How can a small protein grip a surface where oily and aromatic side chains lie next to a run of acids? Covering nonpolar groups is favorable, but charged groups that lose their water need new partners. That is the problem posed by this largely helical site on a bacterial VapC family toxin, from a type II toxin-antitoxin system.

Target: MSLEFVLDASVTVAWLFQDETASSTDALLDELNQDGRAVVAMHWALEVSNTLLMAERRRRSSAAESAHFLGILGALPIETDQETASNAGTTALALARSHDLTLYDSAYLELAMRRNLPLATLDKDLRAAARKTGVQCLPAKL

Starting binder: MSDEEPVRKEDGRVEAEIFRSKDRILVHLVVFLERDGETRRVILPAFDLSDGKTIEEIAEIKREKLKKYDFTEEELEEIVEAIKRILR

Computed backbone of the complex, before any changes:
């Protein structure tokens, strides 16, 4: 039985920037190395790429490192959902209002609800909103 | 900020890309698992080689991590030794 989950940018960038011994996200990468699959919102790629760009601009990383990491992500079983934009003004907006989330965060929650999947995120506000709506968070504990 | 080319190393089933900067030595490891004529990538989280652990300690951490994958004991030993050679 393989795990499928919604993946946000915070978990994704943790695979690059966190010390392996401190990371609670390793098990999710292990799942993707095996039979697991991830689903991401349409803006996920922009969020990850922007994080890489900002790290380069702050001279904390290089263009070569960014290119390598993006290549690694491209080799993982990550599917981009195609309905983020069409739900932005309806369900995602309502969730953002109800839970004091940014629209970008509520879109991940909307996706998890629509696909009936757990939500992988390190963002505490998003995790709290997910619990209130009955969406399982991954990792289970931070 | 240095714009150094990454150092690429490979040894058997292990590939590494090593990014050196002023403050850290970032290592990306990929280990290949061959099964039934297919090759699967096992992507490990990046780590900082300069964080004070010995190469032996790092290799043992990677051994424990890799035990959950479908490697034989012989394959694991080969991988661990390859990691040690790459990191020296």
């Amino acid at each position: 039985m393989s795990l499928e989950f919604v993946l946000d940018a915070s978990v994704t960038v943790a695979w690059l920037f966190q010390d392996e011994t401190a990371s609670s996200t390793d098990a999710l990468l292990d799942e993707l190395n095996q039979d697991g699959r991830a689903v991401v919102a349409m803006h996920w790629a922009l969020e990850v790429s922007n994080t890489l760009l900002m790290a380069e601009r702050r001279r904390r990383s290089s263009a070569a490192e960014s290119a390598h990491f993006l290549g690694i992500l491209g080799a993982l079983p990550i599917e981009t959902d195609q309905e983020t934009a069409s739900n932005a003004g309806t369900t995602a907006l309502a969730l953002a209002r109800s839970h004091d989330l940014t629209l970008y965060d509520s879109a991940y929650l909307e996706l998890a609800m629509r696909r009936n999947l757990p939500l992988a995120t390190l963002d505490k506000d998003l995790r709290a909103a997910a619990r209130k709506t009955g969406v399982q968070c991954l990792p289970a504990k931070l | 900020m240095s714009d150094e080319e990454p150092v690429r190393k490979e040894d058997g089933r292990v590939e590494a890309e090593i990014f050196r900067s002023k403050d850290r030595i970032l290592v990306h490891l990929v280990v290949f698992l061959e099964r039934d004529g297919e090759t699967r990538r096992v992507i490990l989280p990046a780590f900082d080689l300069s964080d004070g652990k010995t190469i032996e300690e790092i290799a043992e951490i990677k051994r424990e991590k890799l035990k959950k994958y479908d490697f034989t004991e012989e394959e694991l030993e080969e991988i661990v030794e390859a990691i040690k050679r790459i990191l020296r």

Every structure and outcome here is computed, not measured. Each variant carries mutations in the binder and is compared with the running best, initially the starting design.

Would you expect isoleucine 43 to aspartate, with lysines 62 and 65 to histidine, to destabilise the complex?

Prediction: Yes, it is likely greatly destabilised, and no reliable pose emerges. Ile43, on the fourth strand, rests on target Ile72 and Leu76, while the helical lysines pair with target Glu20, Asp26 and Asp30. Aspartate suits a greasy patch poorly and histidine is mostly uncharged, so any of these mutations could contribute.

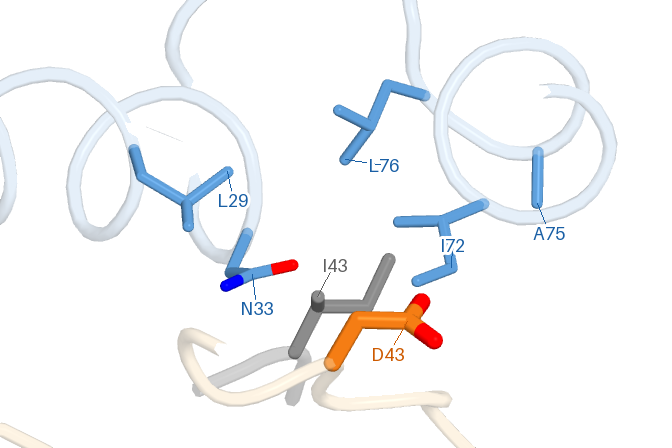
Isoleucine 43 to aspartate near target Ile72 and Leu76, with the old side chain gray, the new one orange and target residues blue. In every panel, a dashed line is a polar contact in that particular model; some don't hold up in repeat predictions, and the text doesn't count them.

Does arginine 40 to glutamine, with arginine 41 to tyrosine, impair binding?

Prediction: Yes, binding is severely impaired, and the binder's placement becomes uncertain. On the fourth strand, Arg40 forms a salt bridge with target Asp35, while Arg41 only grazes target Asn33 and Ala75. Losing the charge pair or adding a bulky ring might be responsible.

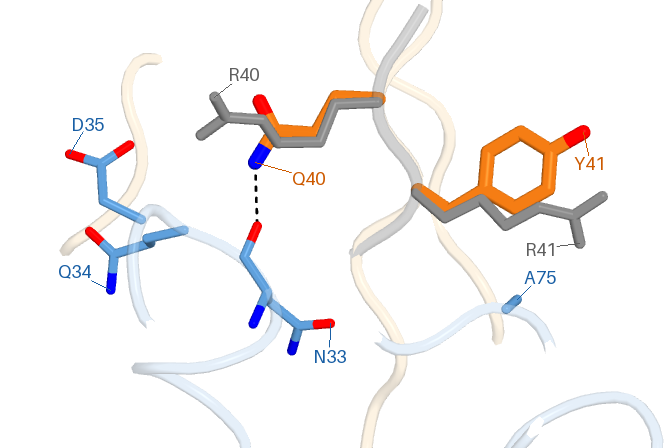
Arginine 40 to glutamine and arginine 41 to tyrosine, near target Asn33, Asp35 and Ala75.

Do lysine 65 to arginine and tyrosine 69 to leucine undermine what the running best does well?

Prediction: Yes, they undermine it, leaving no dependable pose. Arginine keeps the charge with which Lys65 meets target Asp26 and Asp30. Leucine, however, cannot reproduce the hydrogen bonds from the loop residue Tyr69 to target Asp30 and Asn33, making it the likelier suspect.

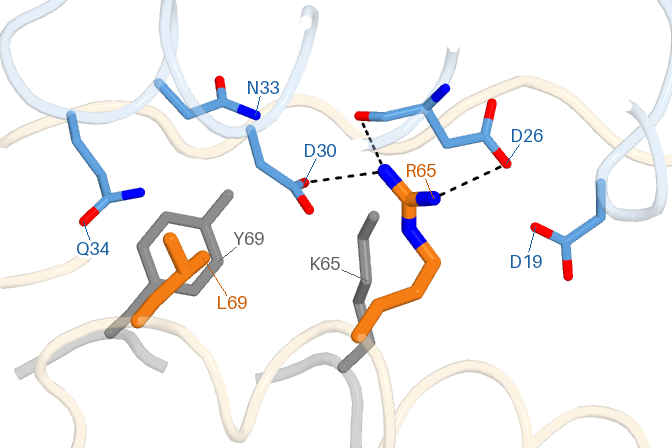
Lysine 65 to arginine and tyrosine 69 to leucine, near target Asp26, Asp30 and Asn33.

Might a variant with proline 45 to leucine and aspartate 51 to glutamate bind more poorly?

Prediction: Yes, much poorer binding is expected, with no trustworthy pose. The binder's loop lays Pro45 against target Asp26 and Leu29, and leucine offers Asp26 no polar partner. Glutamate keeps the negative charge that Asp51 holds near target Asp19. Their separate effects are unknown.

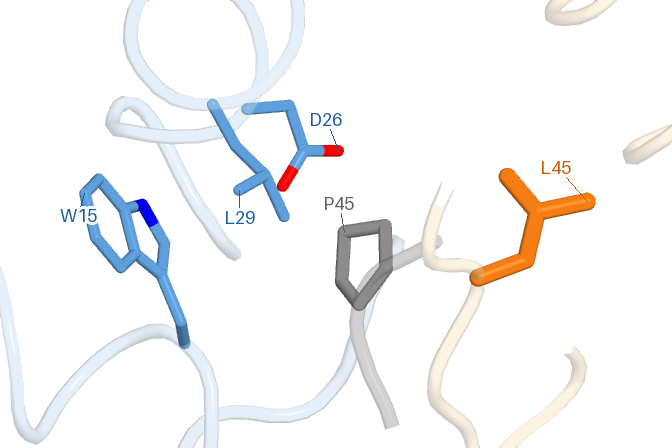
Proline 45 to leucine, laid onto the earlier design's pose, with target Trp15, Asp26 and Leu29.

Suppose histidine 28 to phenylalanine and lysine 53 to leucine were introduced. What would happen to binding?

Prediction: It would likely improve greatly, and this becomes the running best. On the third strand, His28 touches only target His68, whereas Phe28 also reaches Leu16, Phe69 and Ile72. Binder residue 53 makes no lasting contact either way, so the nonpolar ring probably supplies the gain. It comes despite lost contacts from binder Pro6 to target Ala64 and binder Lys62 to target Glu20.

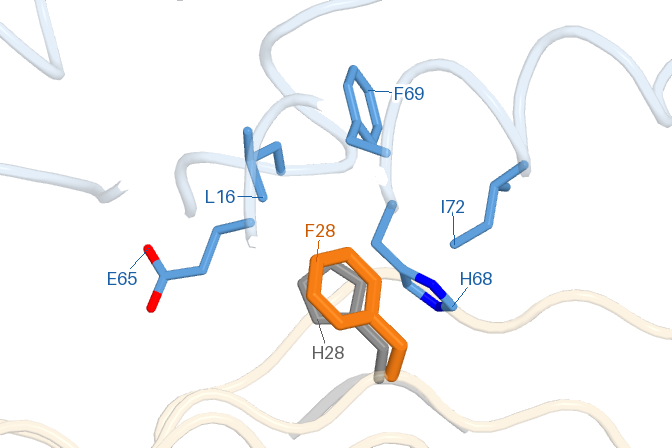
Histidine 28 to phenylalanine, with target Leu16, His68, Phe69 and Ile72.

Would you expect phenylalanine 19 to histidine, with arginine 40 to glycine, to destabilise the complex?

Prediction: Yes, it is likely destabilised. Phe19, on the second strand, covers target Ala64, Glu65 and His68, but His19 no longer reaches His68. Gly40 gives up the salt bridge to target Asp35. New contacts elsewhere, including a hydrogen bond from binder Glu17 to target His68, apparently do not compensate.

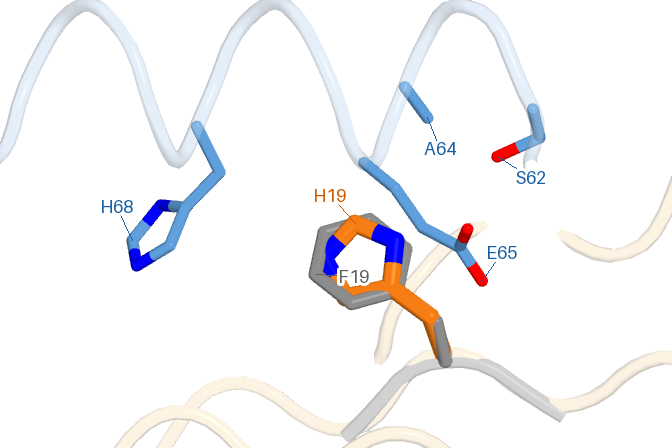
Phenylalanine 19 to histidine, with target Ala64, Glu65 and His68.

Does arginine 40 to lysine, with alanine 46 to proline, impair binding?

Prediction: No; binding is left about intact, and the running best stands. Lys40 preserves the salt bridge to target Asp35. In the loop, Pro46 still leans on target Leu16 but loses alanine's backbone hydrogen bond to target Trp15. Proline has no amide hydrogen to donate, though its rigidity may compensate.

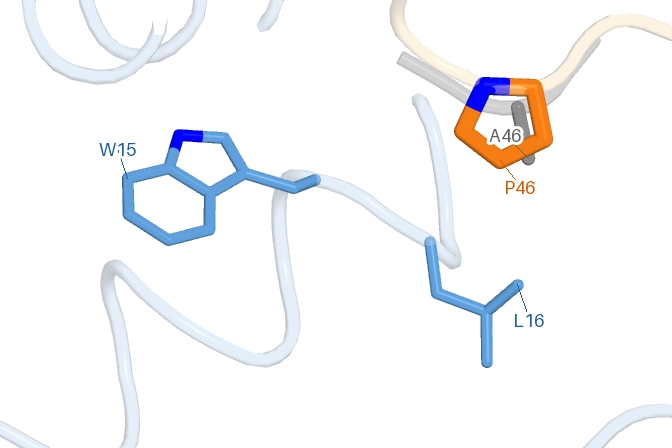
Alanine 46 to proline, beside target Trp15 and Leu16.

Do alanine 46 to phenylalanine and tyrosine 69 to isoleucine undermine the running best?

Prediction: Yes, badly. Phe46 trades the backbone hydrogen bond for packing on target Trp15, Leu16, Phe69 and Ile72. Ile69 loses tyrosine's hydrogen bonds and merely brushes target Asn33 and Gln34. The salt bridges from binder Arg40 to target Asp35 and binder Lys65 to target Asp26 also vanish. Extra nonpolar contact seems not to repay these polar losses.

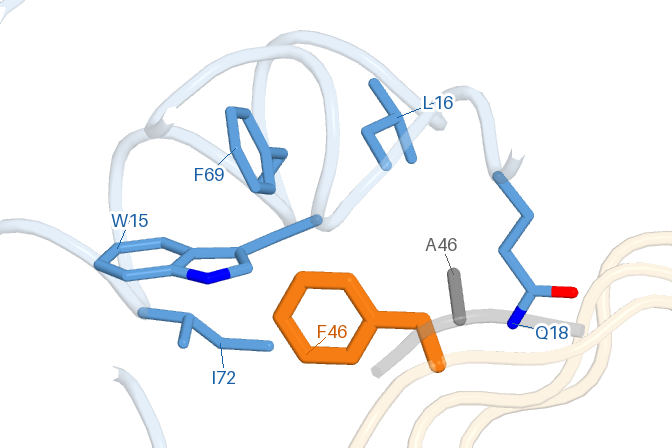
Alanine 46 to phenylalanine, with target Trp15, Leu16, Phe69 and Ile72.

Might a variant with lysine 68 to threonine and tyrosine 69 to glutamine bind more poorly?

Prediction: Yes, poorer binding is expected. Both new residues hydrogen-bond to target Asp30, and Gln69 still touches target Gln34. Yet Lys68's salt bridge to Asp30 is gone, as is Tyr69's hold on target Asn33. Smaller neutral groups apparently substitute incompletely at this end of the binder's helix.

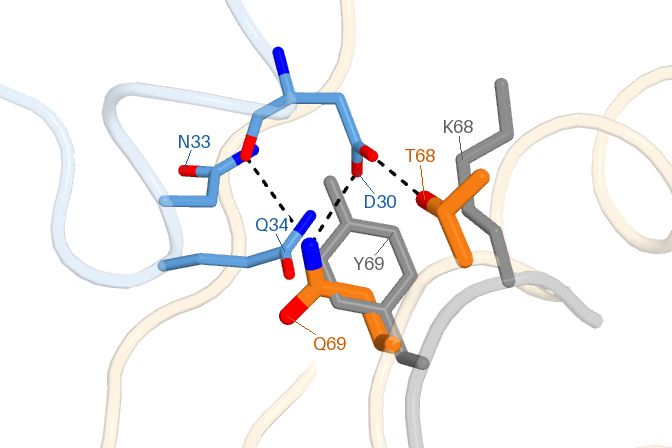
Lysine 68 to threonine and tyrosine 69 to glutamine, with target Asp30, Asn33 and Gln34.

Suppose glutamate 17 to threonine, valine 42 to histidine and proline 45 to tyrosine were introduced. What would happen?

Prediction: Binding would probably weaken sharply, with no settled pose. In the running best, Glu17 touches target His68, Val42 skims target Asn33, and Pro45 sits against target Trp15, Asp26 and Leu29. A stiff tyrosine ring may fit that last space badly, but the three mutations cannot be separated.

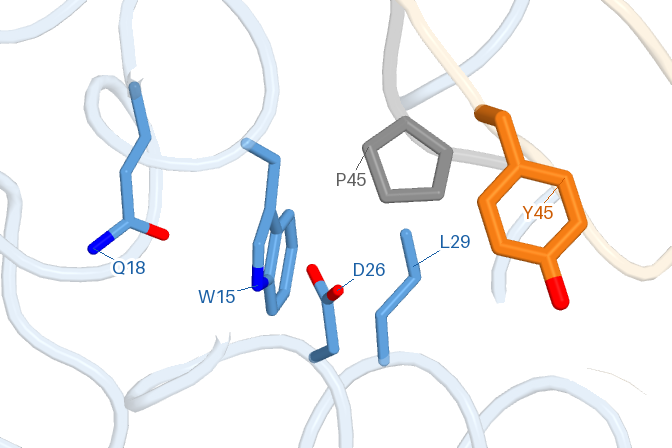
Proline 45 to tyrosine, with target Trp15, Asp26 and Leu29.

Would you expect arginine 24 to serine, phenylalanine 28 to leucine and alanine 46 to isoleucine to destabilise the complex?

Prediction: Yes, likely by a wide margin, and the pose is unresolved. Arg24, on the third strand, pairs with target Glu65 and hydrogen-bonds to the backbone of target Arg60, links probably beyond serine's reach. Leucine removes the ring from the nonpolar patch, and branched Ile46 may crowd target Leu16.

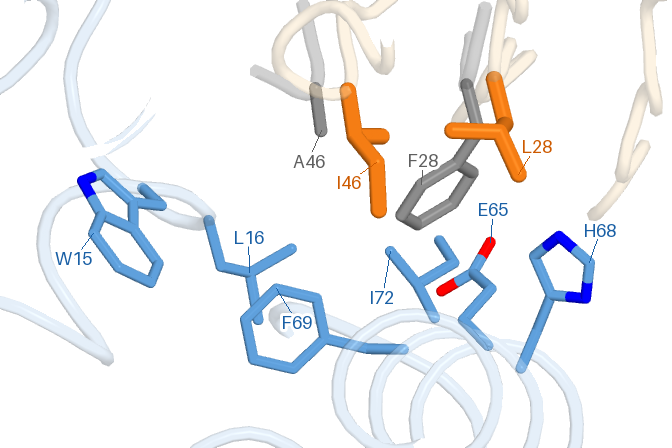
Phenylalanine 28 to leucine and alanine 46 to isoleucine, near target Trp15, Leu16, Phe69 and Ile72.

Does changing arginines 24 and 40 to lysine impair binding?

Prediction: No; binding is essentially unchanged, and the running best stays. Lys24 keeps the links to target Arg60 and Glu65, and Lys40 still pairs with target Asp35. A positive charge on a long side chain appears sufficient at both positions.

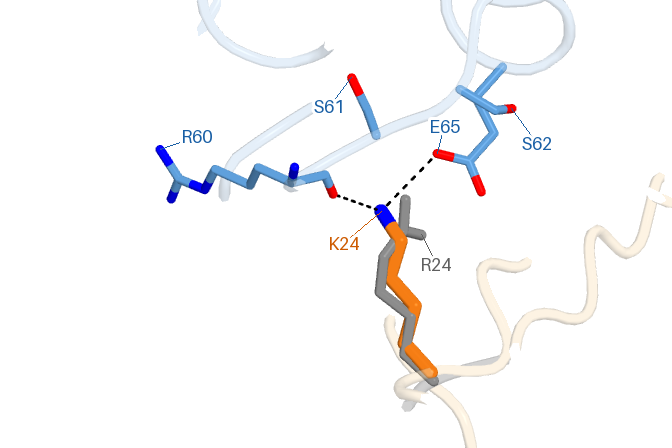
Arginine 24 to lysine, near target Arg60 and Glu65.

Do isoleucine 43 to leucine, alanine 46 to serine and tyrosine 69 to lysine undermine the running best?

Prediction: Yes, severely, and no convincing pose remains. Leucine reshapes the side chain facing target Ile72 and Leu76, and serine puts a hydroxyl beside target Leu16. Lysine could pair with target Asp30 but lacks the ring that lies along target Asn33 and Gln34. No single cause stands out.

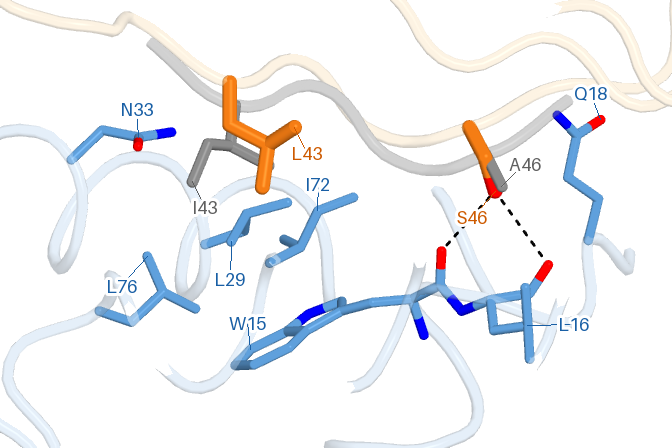
Isoleucine 43 to leucine and alanine 46 to serine, near target Leu16, Ile72 and Leu76.

Might a variant with phenylalanine 28 to glutamine, arginine 41 to glutamate and isoleucine 43 to valine bind more poorly?

Prediction: Yes, far poorer binding is expected, without a reliable pose. Phe28 and Ile43 both contact target Ile72, so making one polar and shortening the other plausibly weakens the same nonpolar patch twice. Glu41 also adds negative charge near an acidic surface.

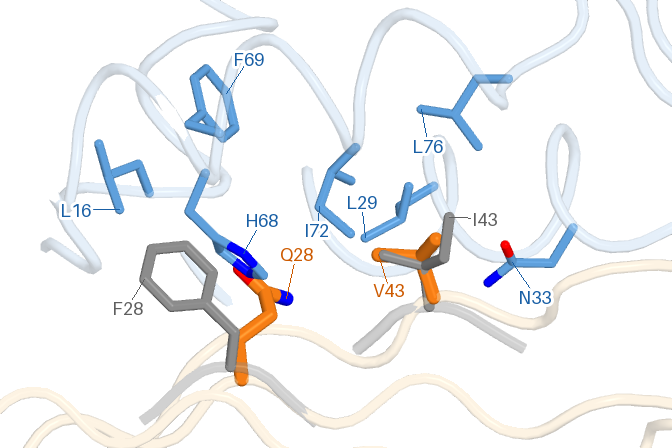
Phenylalanine 28 to glutamine and isoleucine 43 to valine, with target Leu16, Phe69, Ile72 and Leu76.

Suppose proline 6 to glutamine and serine 50 to alanine were introduced. What would happen to binding?

Prediction: It would likely improve, making this the running best. Neither original residue contacts the target steadily. Afterwards, Gln6 on the first strand only grazes target Ala64, and Ala50 stays clear. Binder Glu4 gains a hydrogen bond to target Ser62 and packs on target Glu65, despite their like charges. The effect may be indirect, as the mutated residues' contacts do not explain it.

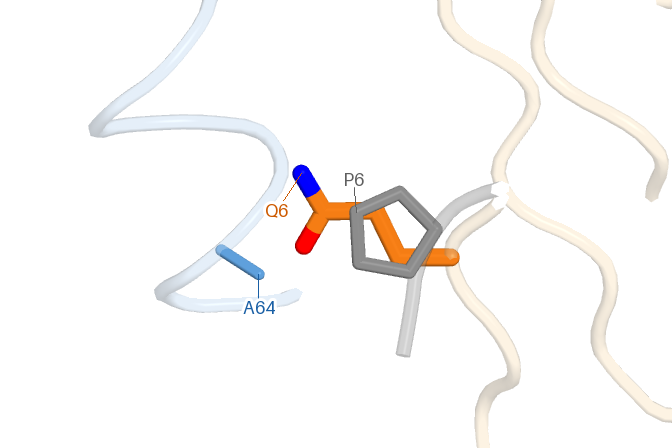
Proline 6 to glutamine, beside target Ala64.

Would you expect phenylalanine 19 to tyrosine, with arginines 24 and 41 to methionine, to destabilise the complex?

Prediction: Yes, it is likely strongly destabilised, with the pose in doubt. Methionine cannot make Arg24's polar links to target Arg60 and Glu65, and tyrosine adds a hydroxyl where Phe19 meets target Ala64, Glu65 and His68. Either could matter more than the light contacts of Arg41.

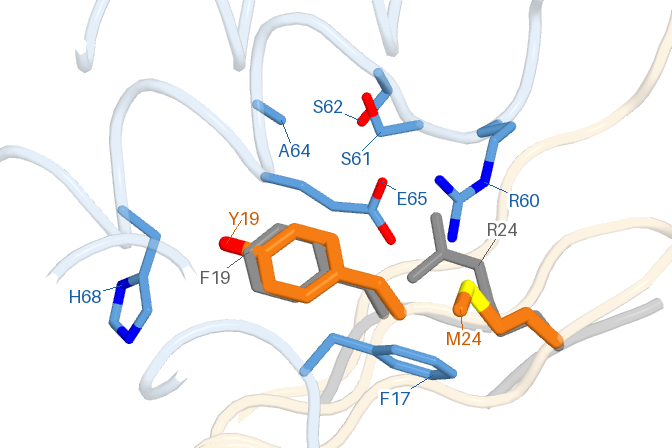
Phenylalanine 19 to tyrosine and arginine 24 to methionine, near target Arg60, Ala64, Glu65 and His68.

Does lysine 68 to tyrosine, with tyrosine 69 to histidine, impair binding?

Prediction: Yes, binding is impaired. Tyr68 packs on target Asp30 and Gln34 and hydrogen-bonds to target Glu31, while His69 hydrogen-bonds to Asp30 and Gln34. These links may be worth less than Lys68's salt bridge to Asp30 and Tyr69's contact with target Asn33, both again lost.

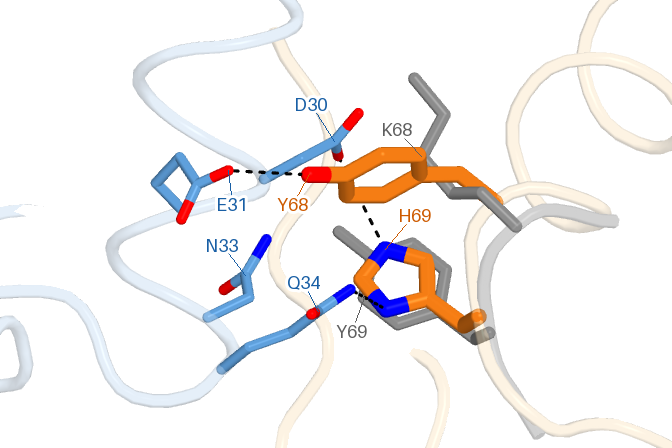
Lysine 68 to tyrosine and tyrosine 69 to histidine, with target Asp30, Glu31, Asn33 and Gln34.

Do proline 45 to arginine, alanine 46 to proline and leucine 53 to lysine undermine the running best?

Prediction: No, they build on it and are carried forward. Pro45 offers only packing, on target Trp15 and Leu29. Arg45 keeps Trp15, reaches target Glu20, forms a salt bridge with Asp26, and hydrogen-bonds to Thr25 and the backbones of Ala14 and Ala22. Pro46 again retains target Leu16 without the backbone bond, and the restored Lys53 only skims target Glu20, where leucine packed, and Asp19. Arginine's polar network is the likeliest reason, although it is not tested alone.

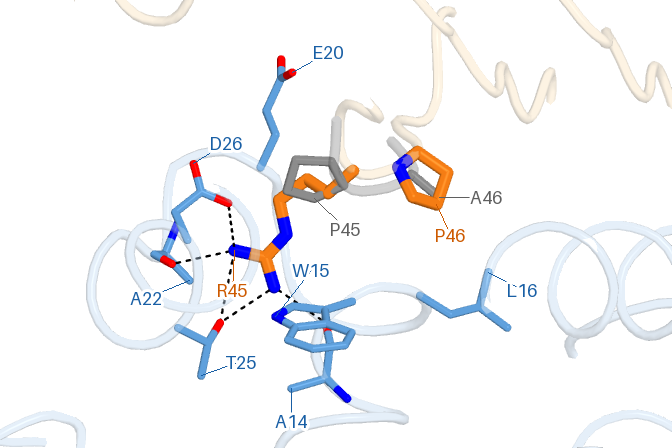
Proline 45 to arginine and alanine 46 to proline, with target Ala14, Trp15, Leu16, Ala22, Thr25 and Asp26.

Might a variant with arginine 41 to glutamine and leucine 44 to valine bind more poorly?

Prediction: No; binding should be similar, and the running best is kept. Gln41 brushes target Asn33 and Ala75 as arginine does. Val44 loses a faint contact with target Leu29, and binder Lys65 stops packing on target Asp30. Both mutated strand positions seem peripheral.

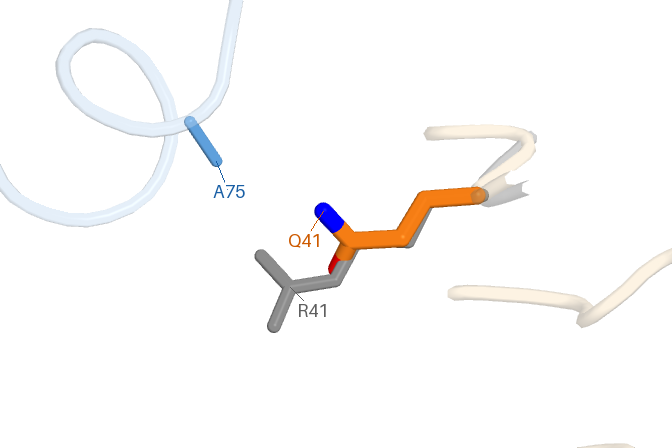
Arginine 41 to glutamine, beside target Ala75.

The overall best carries proline 6 to glutamine, histidine 28 to phenylalanine, proline 45 to arginine, alanine 46 to proline and serine 50 to alanine. It is predicted to bind far better than the starting design, with a confidently modelled interface.

Final binder: MSDEEQVRKEDGRVEAEIFRSKDRILVFLVVFLERDGETRRVILRPFDLADGKTIEEIAEIKREKLKKYDFTEEELEEIVEAIKRILR

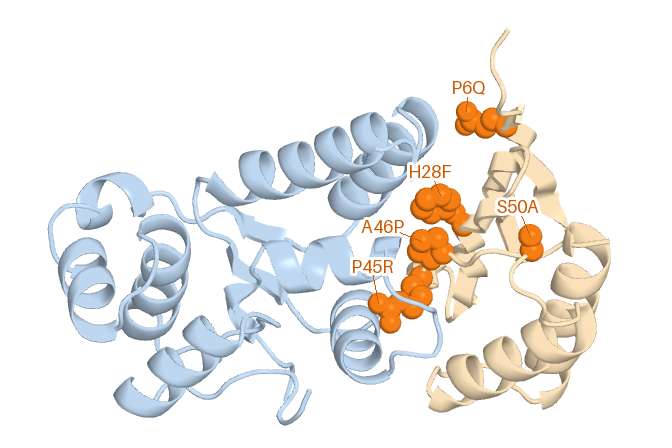
The final complex, with the target pale blue, the binder pale orange and side chains that differ from the start as orange spheres.

The predictions favor a nonpolar center flanked by positive charges. Binder Phe28 covers target Leu16, His68 and Phe69, Phe19 lies across target Ala64, Glu65 and His68, and Ile43 meets target Ile72 and Leu76. Around them, the target's acids are best matched by long basic side chains: arginine or lysine at binder positions 24 and 40 for Glu65 and Asp35, Arg45 for Asp26 and nearby hydrogen-bonding groups, and Lys62, Lys65 and Lys68 for Glu20, Asp26 and Asp30. Binder position 69 favors tyrosine, which both packs and hydrogen-bonds at target Asp30 and Asn33, and position 46 suits alanine or proline.

With the caution that mutations are always tested in groups, the predictions argue against polar or smaller residues in the center, neutral replacements for the salt bridges, large nonpolar side chains at binder positions 45 and 46, and giving up Tyr69.